Client: What are the two starting sequences?

Consultant: The target is a YCII-related domain-containing protein from Duganella guangzhouensis, possibly one domain of a longer chain.
Target sequence: MTRVTFLARRSVMPTTKYVLFYKPDPAAFPKAGALFPSHVAHFSAFREQGRLISFGAFADLVGHGSMGIFPSKADAEEFVKNDPFVKEGIVATHEIREWTDSVG
The binder is a nanobody, numbered here sequentially along the chain rather than by an antibody scheme.
Starting binder sequence: QVQLVESGGGSVQPGESLRLSCQASGRTVEWMTVAWYRQAPGKQRELVARIMFLDITEYGDSAWGRFTISRDNTRNTVYLQMTSLNVEDTAVYYCNGEAASDEDLTKVVDYWGRGTQVTVSS

Client: Where does the binder sit, and how far can I trust the picture?

Consultant: The structures and the binding outcomes here all come out of a model; none of them has been measured. In the modelled complex, the binder covers a mostly hydrophobic helical stretch of the target, F29 to S38, with L61, V62, P84 and E88 nearby. From CDR1, binder W31 lies against target F36 and P37 and shares a backbone hydrogen bond with A34, while T33 contacts P30 and hydrogen-bonds to its backbone. From CDR2, M52 meets P30, F53 reaches F29, A32, G33, F36 and L61, and I56 touches F29. From CDR3, T106 rests on P84, K107 forms a salt bridge with E88, and V108 contacts K31, A34 and L35.

Client: Take V108 in CDR3 first. How does the V108Y variant bind compared with the baseline?

Consultant: It is predicted to bind more weakly, so the baseline stays as it is. Binder V108 is a compact hydrophobic residue set against target K31, A34 and L35. With tyrosine the model settles on no trustworthy placement, so there are no new contacts to read. The larger, more polar side chain may simply fit this spot poorly.

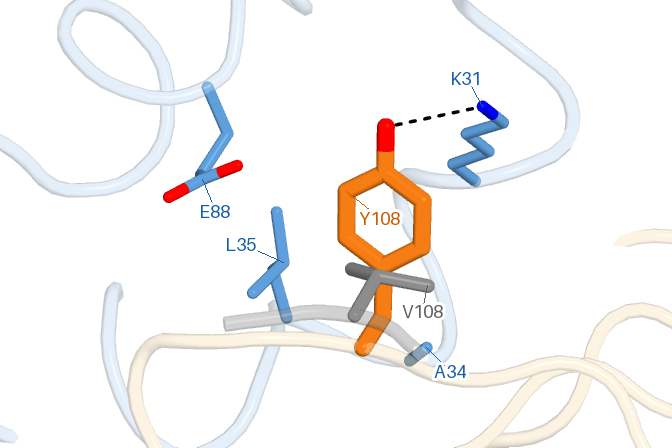
Close-up of V108Y, with the old side chain in gray, the new one in orange and target residues K31, A34, L35 and E88 in blue. The close-ups each come from a single predicted structure, whose polar contacts are dashed; only those that persist from model to model count as bonds in the text.

Client: A100 is also in CDR3. Does A100Y favour or disfavour binding?

Consultant: It disfavours binding strongly, according to the model, and the baseline is kept. Binder A100 makes only slight contact with target A34. The tyrosine variant has no reliable predicted pose, so its contacts can't be compared. A plausible reason is size: a bulky ring replaces a very small side chain close to the target.

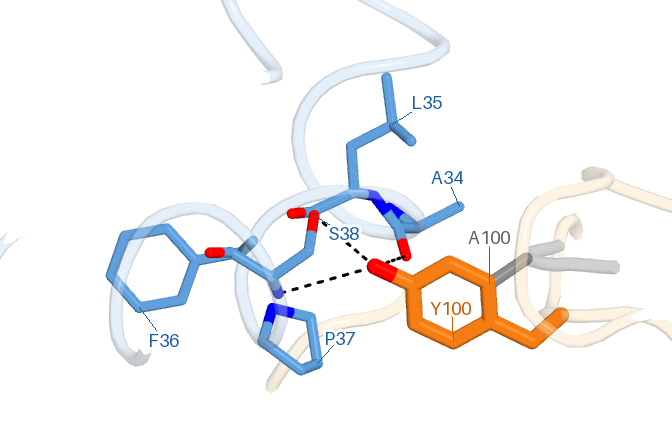
Close-up of A100Y, with target residues A34, L35, F36, P37 and S38.

Client: What about E98L, again in CDR3? Is predicted binding worse or better?

Consultant: Better, and E98L joins the baseline. Binder E98 is a charged residue that only skims target P30, K31 and A34. Leucine at 98 instead packs against P30. The likely gain is a hydrophobic side chain in place of a charged one beside a nonpolar proline.

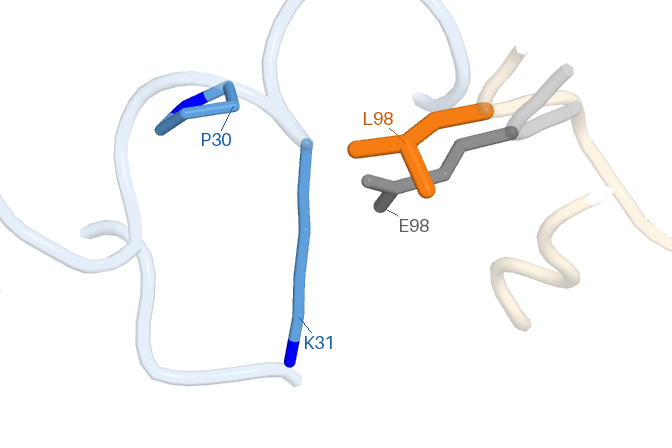
Close-up of E98L, with target residues P30 and K31.

Client: Now L105, whose backbone hydrogen-bonds to target S38. How does the L105P variant bind?

Consultant: The model has it binding about as well as the baseline, which therefore doesn't change. The hydrogen bond to S38 disappears, and proline is left with light contact to target L35 and S38. That suggests this one bond contributes little to the predicted result.

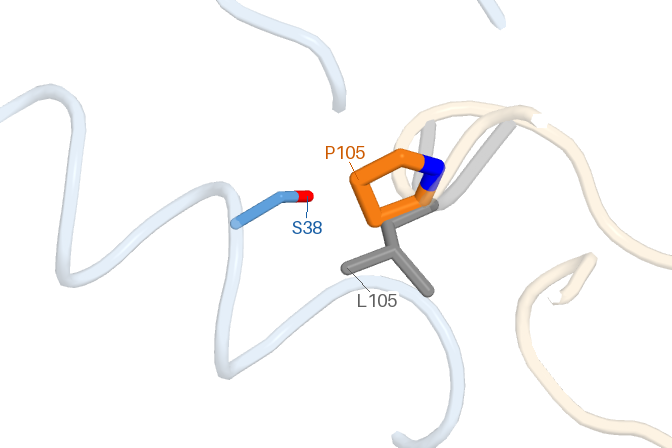
Close-up of L105P, with target residue S38.

Client: And S101N, elsewhere in CDR3: does it favour or disfavour binding?

Consultant: Neither, by the prediction, and the baseline carries on without it. Binder S101 has no lasting contact with the target, and neither does asparagine in its place. Swapping one small polar residue for a somewhat larger one changes little where the target is out of reach.

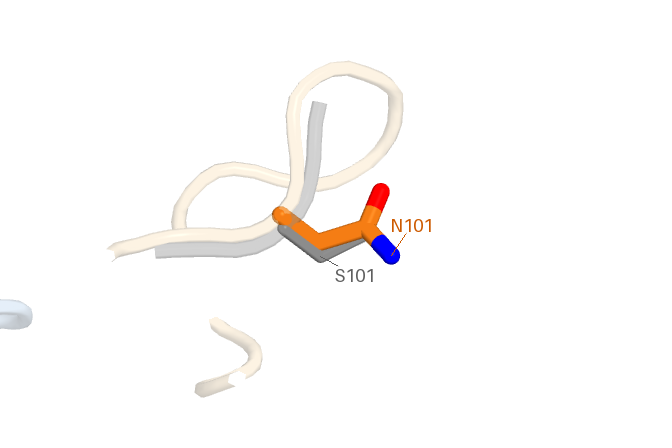
Close-up of S101N, where no target residue is close enough to be drawn.

Client: Back to CDR1, where the side chain of T33 hydrogen-bonds to the backbone of target P30. Is binding worse or better with T33L?

Consultant: Much worse, as predicted, so threonine stays in the baseline. T33 combines that hydrogen bond with packing on P30. Leucine can't make the bond through its side chain, and it is also bulkier. No dependable pose emerges, so the contacts don't show which difference matters.

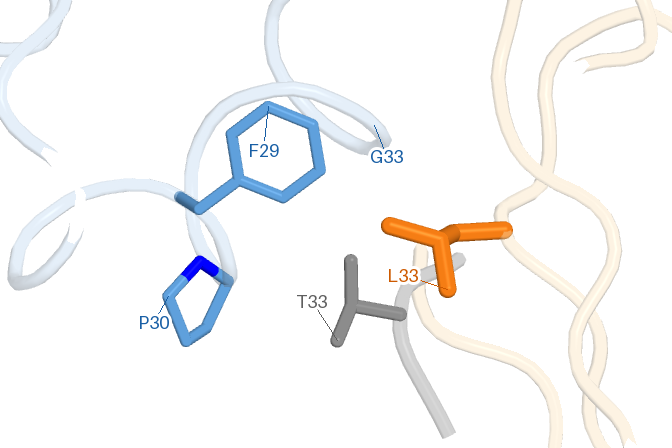
Close-up of T33L, with target residues F29, P30 and G33.

Client: Position 98 is now leucine. How does the L98I variant compare?

Consultant: It is expected to bind about as well as the baseline, and leucine is retained. Isoleucine, equally hydrophobic and similar in size, still packs on target P30. Elsewhere, the backbone hydrogen bond from binder L105 to S38 is lost, as is the contact between binder V108 and A34, yet the predicted outcome holds.

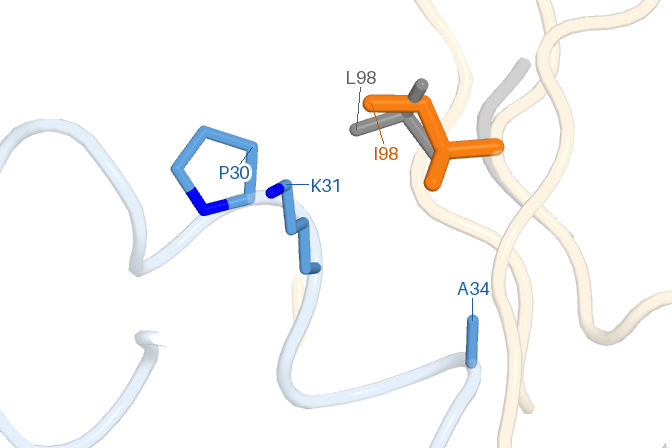
Close-up of L98I, with target residues P30, K31 and A34.

Client: In CDR2, I56 sits against target F29. Does I56L favour or disfavour binding?

Consultant: It does neither in the model, so the baseline keeps isoleucine. Leucine makes the same contact with F29. The two side chains are alike in size and hydrophobic character, which probably explains the tie.

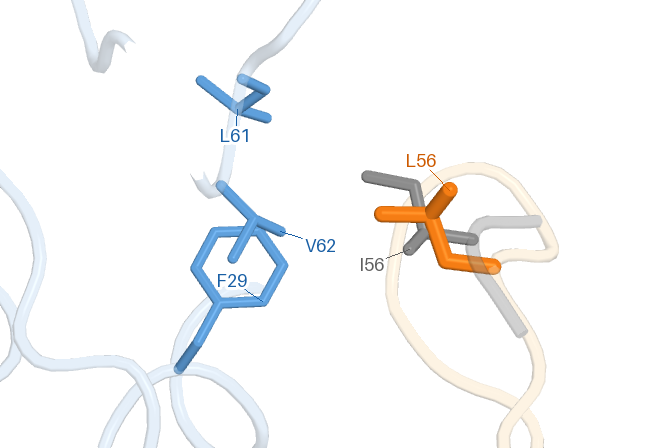
Close-up of I56L, with target residues F29, L61 and V62.

Client: F53 has the broadest set of contacts in CDR2. Is binding worse or better with F53H?

Consultant: Worse, on the prediction, and the baseline keeps phenylalanine. Binder F53 touches target F29, A32, G33, F36 and L61. Histidine is modelled in a different pose, touching only F36 and V40. A more polar ring is probably less at home on this nonpolar surface.

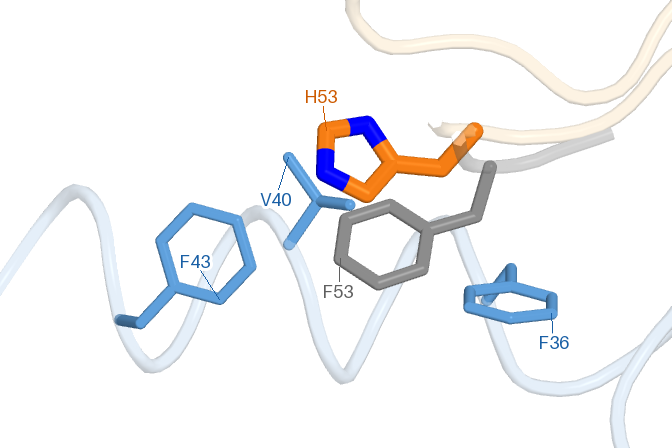
Close-up of F53H, with the old binder laid onto the new pose and target residues F36, V40 and F43.

Client: Return to L105, this time as L105A. How does that variant bind?

Consultant: Its predicted binding is on a par with the baseline, which stands. As with proline, the backbone hydrogen bond to target S38 goes, leaving slight contact with L35 and S38. Cutting the side chain down to alanine costs nothing noticeable, which fits a position that leans little on its side chain.

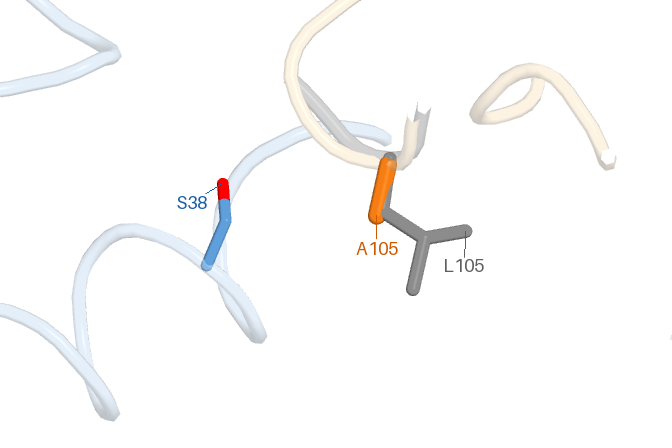
Close-up of L105A, with target residue S38.

Client: And T33 again, as T33V. Does valine favour or disfavour binding?

Consultant: Neither, in the model's view, so T33 remains in the baseline. Valine loses the side-chain hydrogen bond to the backbone of target P30, and the binder adopts a different pose in which residue 33 packs on A34 and P37. Losing the bond is therefore not necessarily damaging. Valine is close to threonine in size, so leucine's extra bulk may be what hurts in T33L.

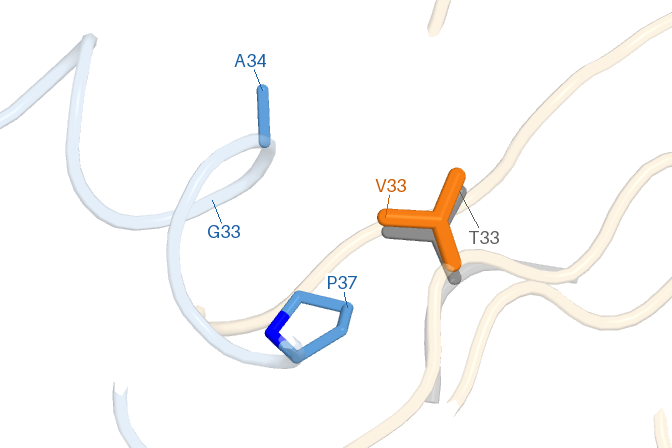
Close-up of T33V, with the old binder laid onto the new pose and target residues G33, A34 and P37.

Client: What if F53 becomes methionine? Is binding worse or better with F53M?

Consultant: Neither; it is predicted to be unchanged, and the baseline keeps F53. Methionine still packs on target F29, A32, G33 and F36, giving up only L61. Unlike histidine, it is a hydrophobic side chain that holds most of the original contacts, so an aromatic ring doesn't seem essential here.

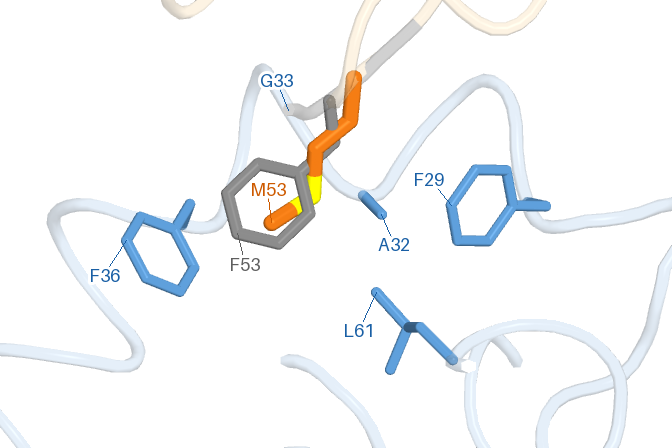
Close-up of F53M, with target residues F29, A32, G33, F36 and L61.

Client: Next to it, L54 only brushes target L61. How does the L54E variant bind?

Consultant: Much as the baseline does, the model says, so leucine stays. Glutamate also makes no more than marginal contact with L61. A charge here may be tolerated because the side chain is barely engaged with the target.

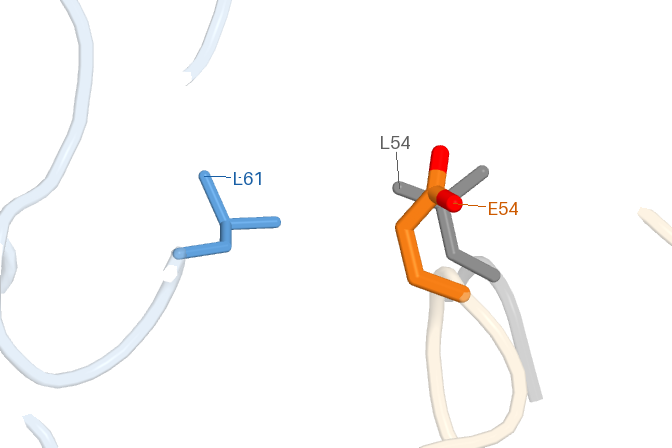
Close-up of L54E, with target residue L61.

Client: Consider F53L. Does leucine at 53 favour or disfavour binding?

Consultant: It favours binding, by prediction, and F53L enters the baseline. Leucine packs on target A32, G33 and F36 but no longer on F29 or L61. Binder M52 picks up F29, while W31 loses its backbone hydrogen bond with A34. Leucine suits the nonpolar surface, but the contacts don't explain why it should beat phenylalanine.

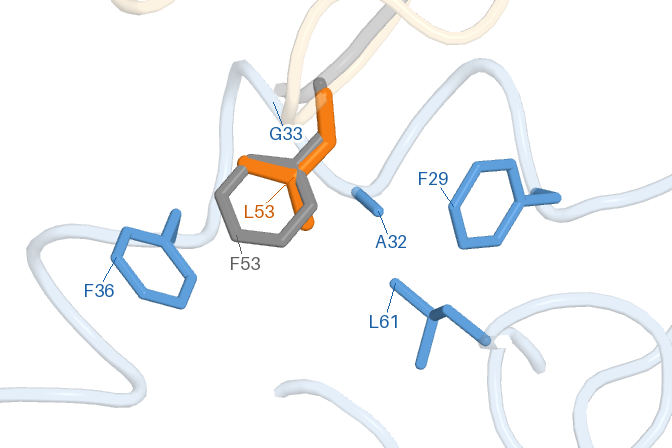
Close-up of F53L, with target residues F29, A32, G33, F36 and L61.

Client: And L105F, a large aromatic at that CDR3 position? Is binding worse or better?

Consultant: Neither; the predicted outcome is level, and the baseline keeps L105. Once more the backbone hydrogen bond to target S38 is missing, with faint contact to L35 and S38. The added aromatic bulk finds no firm new contact, which may be why it brings no benefit.

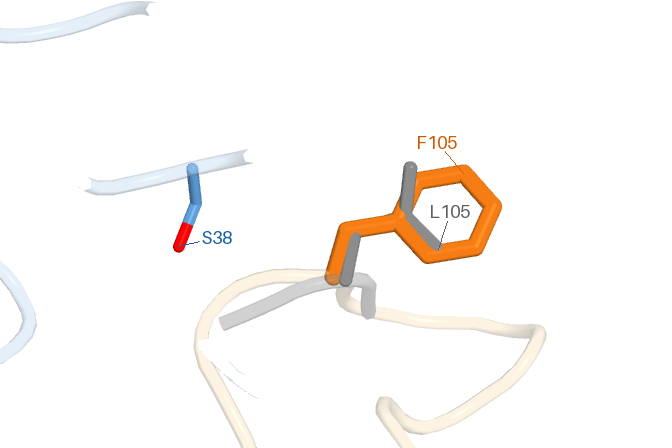
Close-up of L105F, with target residue S38.

Client: L54 once more, now as L54F. How does this variant bind?

Consultant: More tightly than the baseline, as modelled, so L54F is carried forward. Where leucine only brushes L61, phenylalanine packs on both F36 and L61 of the target. Its larger hydrophobic ring probably makes better use of this nonpolar patch.

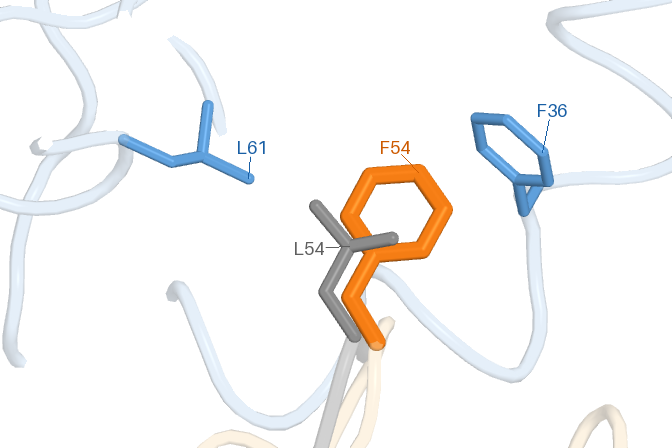
Close-up of L54F, with target residues F36 and L61.

Client: Which design is the overall best, then?

Consultant: The one carrying E98L + F53L + L54F, with predicted binding far better than the starting design's.
Final binder sequence: QVQLVESGGGSVQPGESLRLSCQASGRTVEWMTVAWYRQAPGKQRELVARIMLFDITEYGDSAWGRFTISRDNTRNTVYLQMTSLNVEDTAVYYCNGLAASDEDLTKVVDYWGRGTQVTVSS
The model is confident of this interface, though whether the protein really binds is unknown.

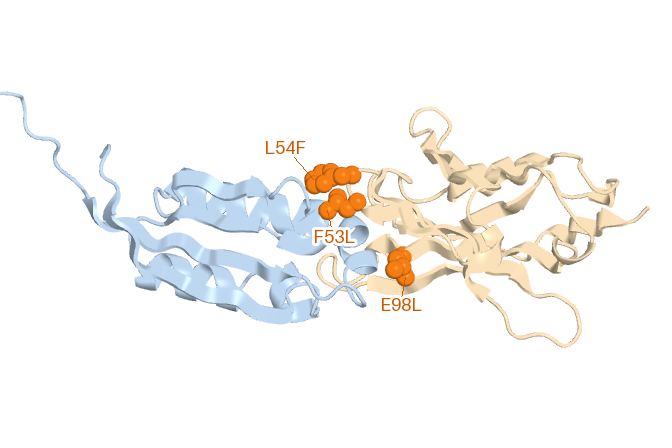
The whole final complex, with the target in pale blue, the binder in pale orange and the side chains changed by E98L, F53L and L54F as orange spheres.

Client: What does this target want from a binder?

Consultant: Above all, the predictions favor hydrophobic side chains against its nonpolar helical surface. In CDR2, position 53 does best with leucine, accepts phenylalanine or methionine, and suffers with histidine. Position 54 gains from phenylalanine, which reaches F36 and L61, whereas leucine and glutamate score alike there. Position 56 takes isoleucine or leucine against F29. In CDR3, position 98 wants leucine or isoleucine on P30 rather than glutamate.

Client: And what should be left alone or avoided?

Consultant: Keep position 33 modest in size: threonine and valine are both tolerated, though in different poses, and leucine is strongly disfavored. Avoid tyrosine at 100 and 108, the only replacement tried at either. Position 105 is forgiving, since proline, alanine and phenylalanine all lose the hydrogen bond to S38 without a predicted penalty, and S101N, away from the target, is neutral too. W31, T106 and the K107 salt bridge with E88 persist in the final model, but no substitution tests them, so their importance remains an open question.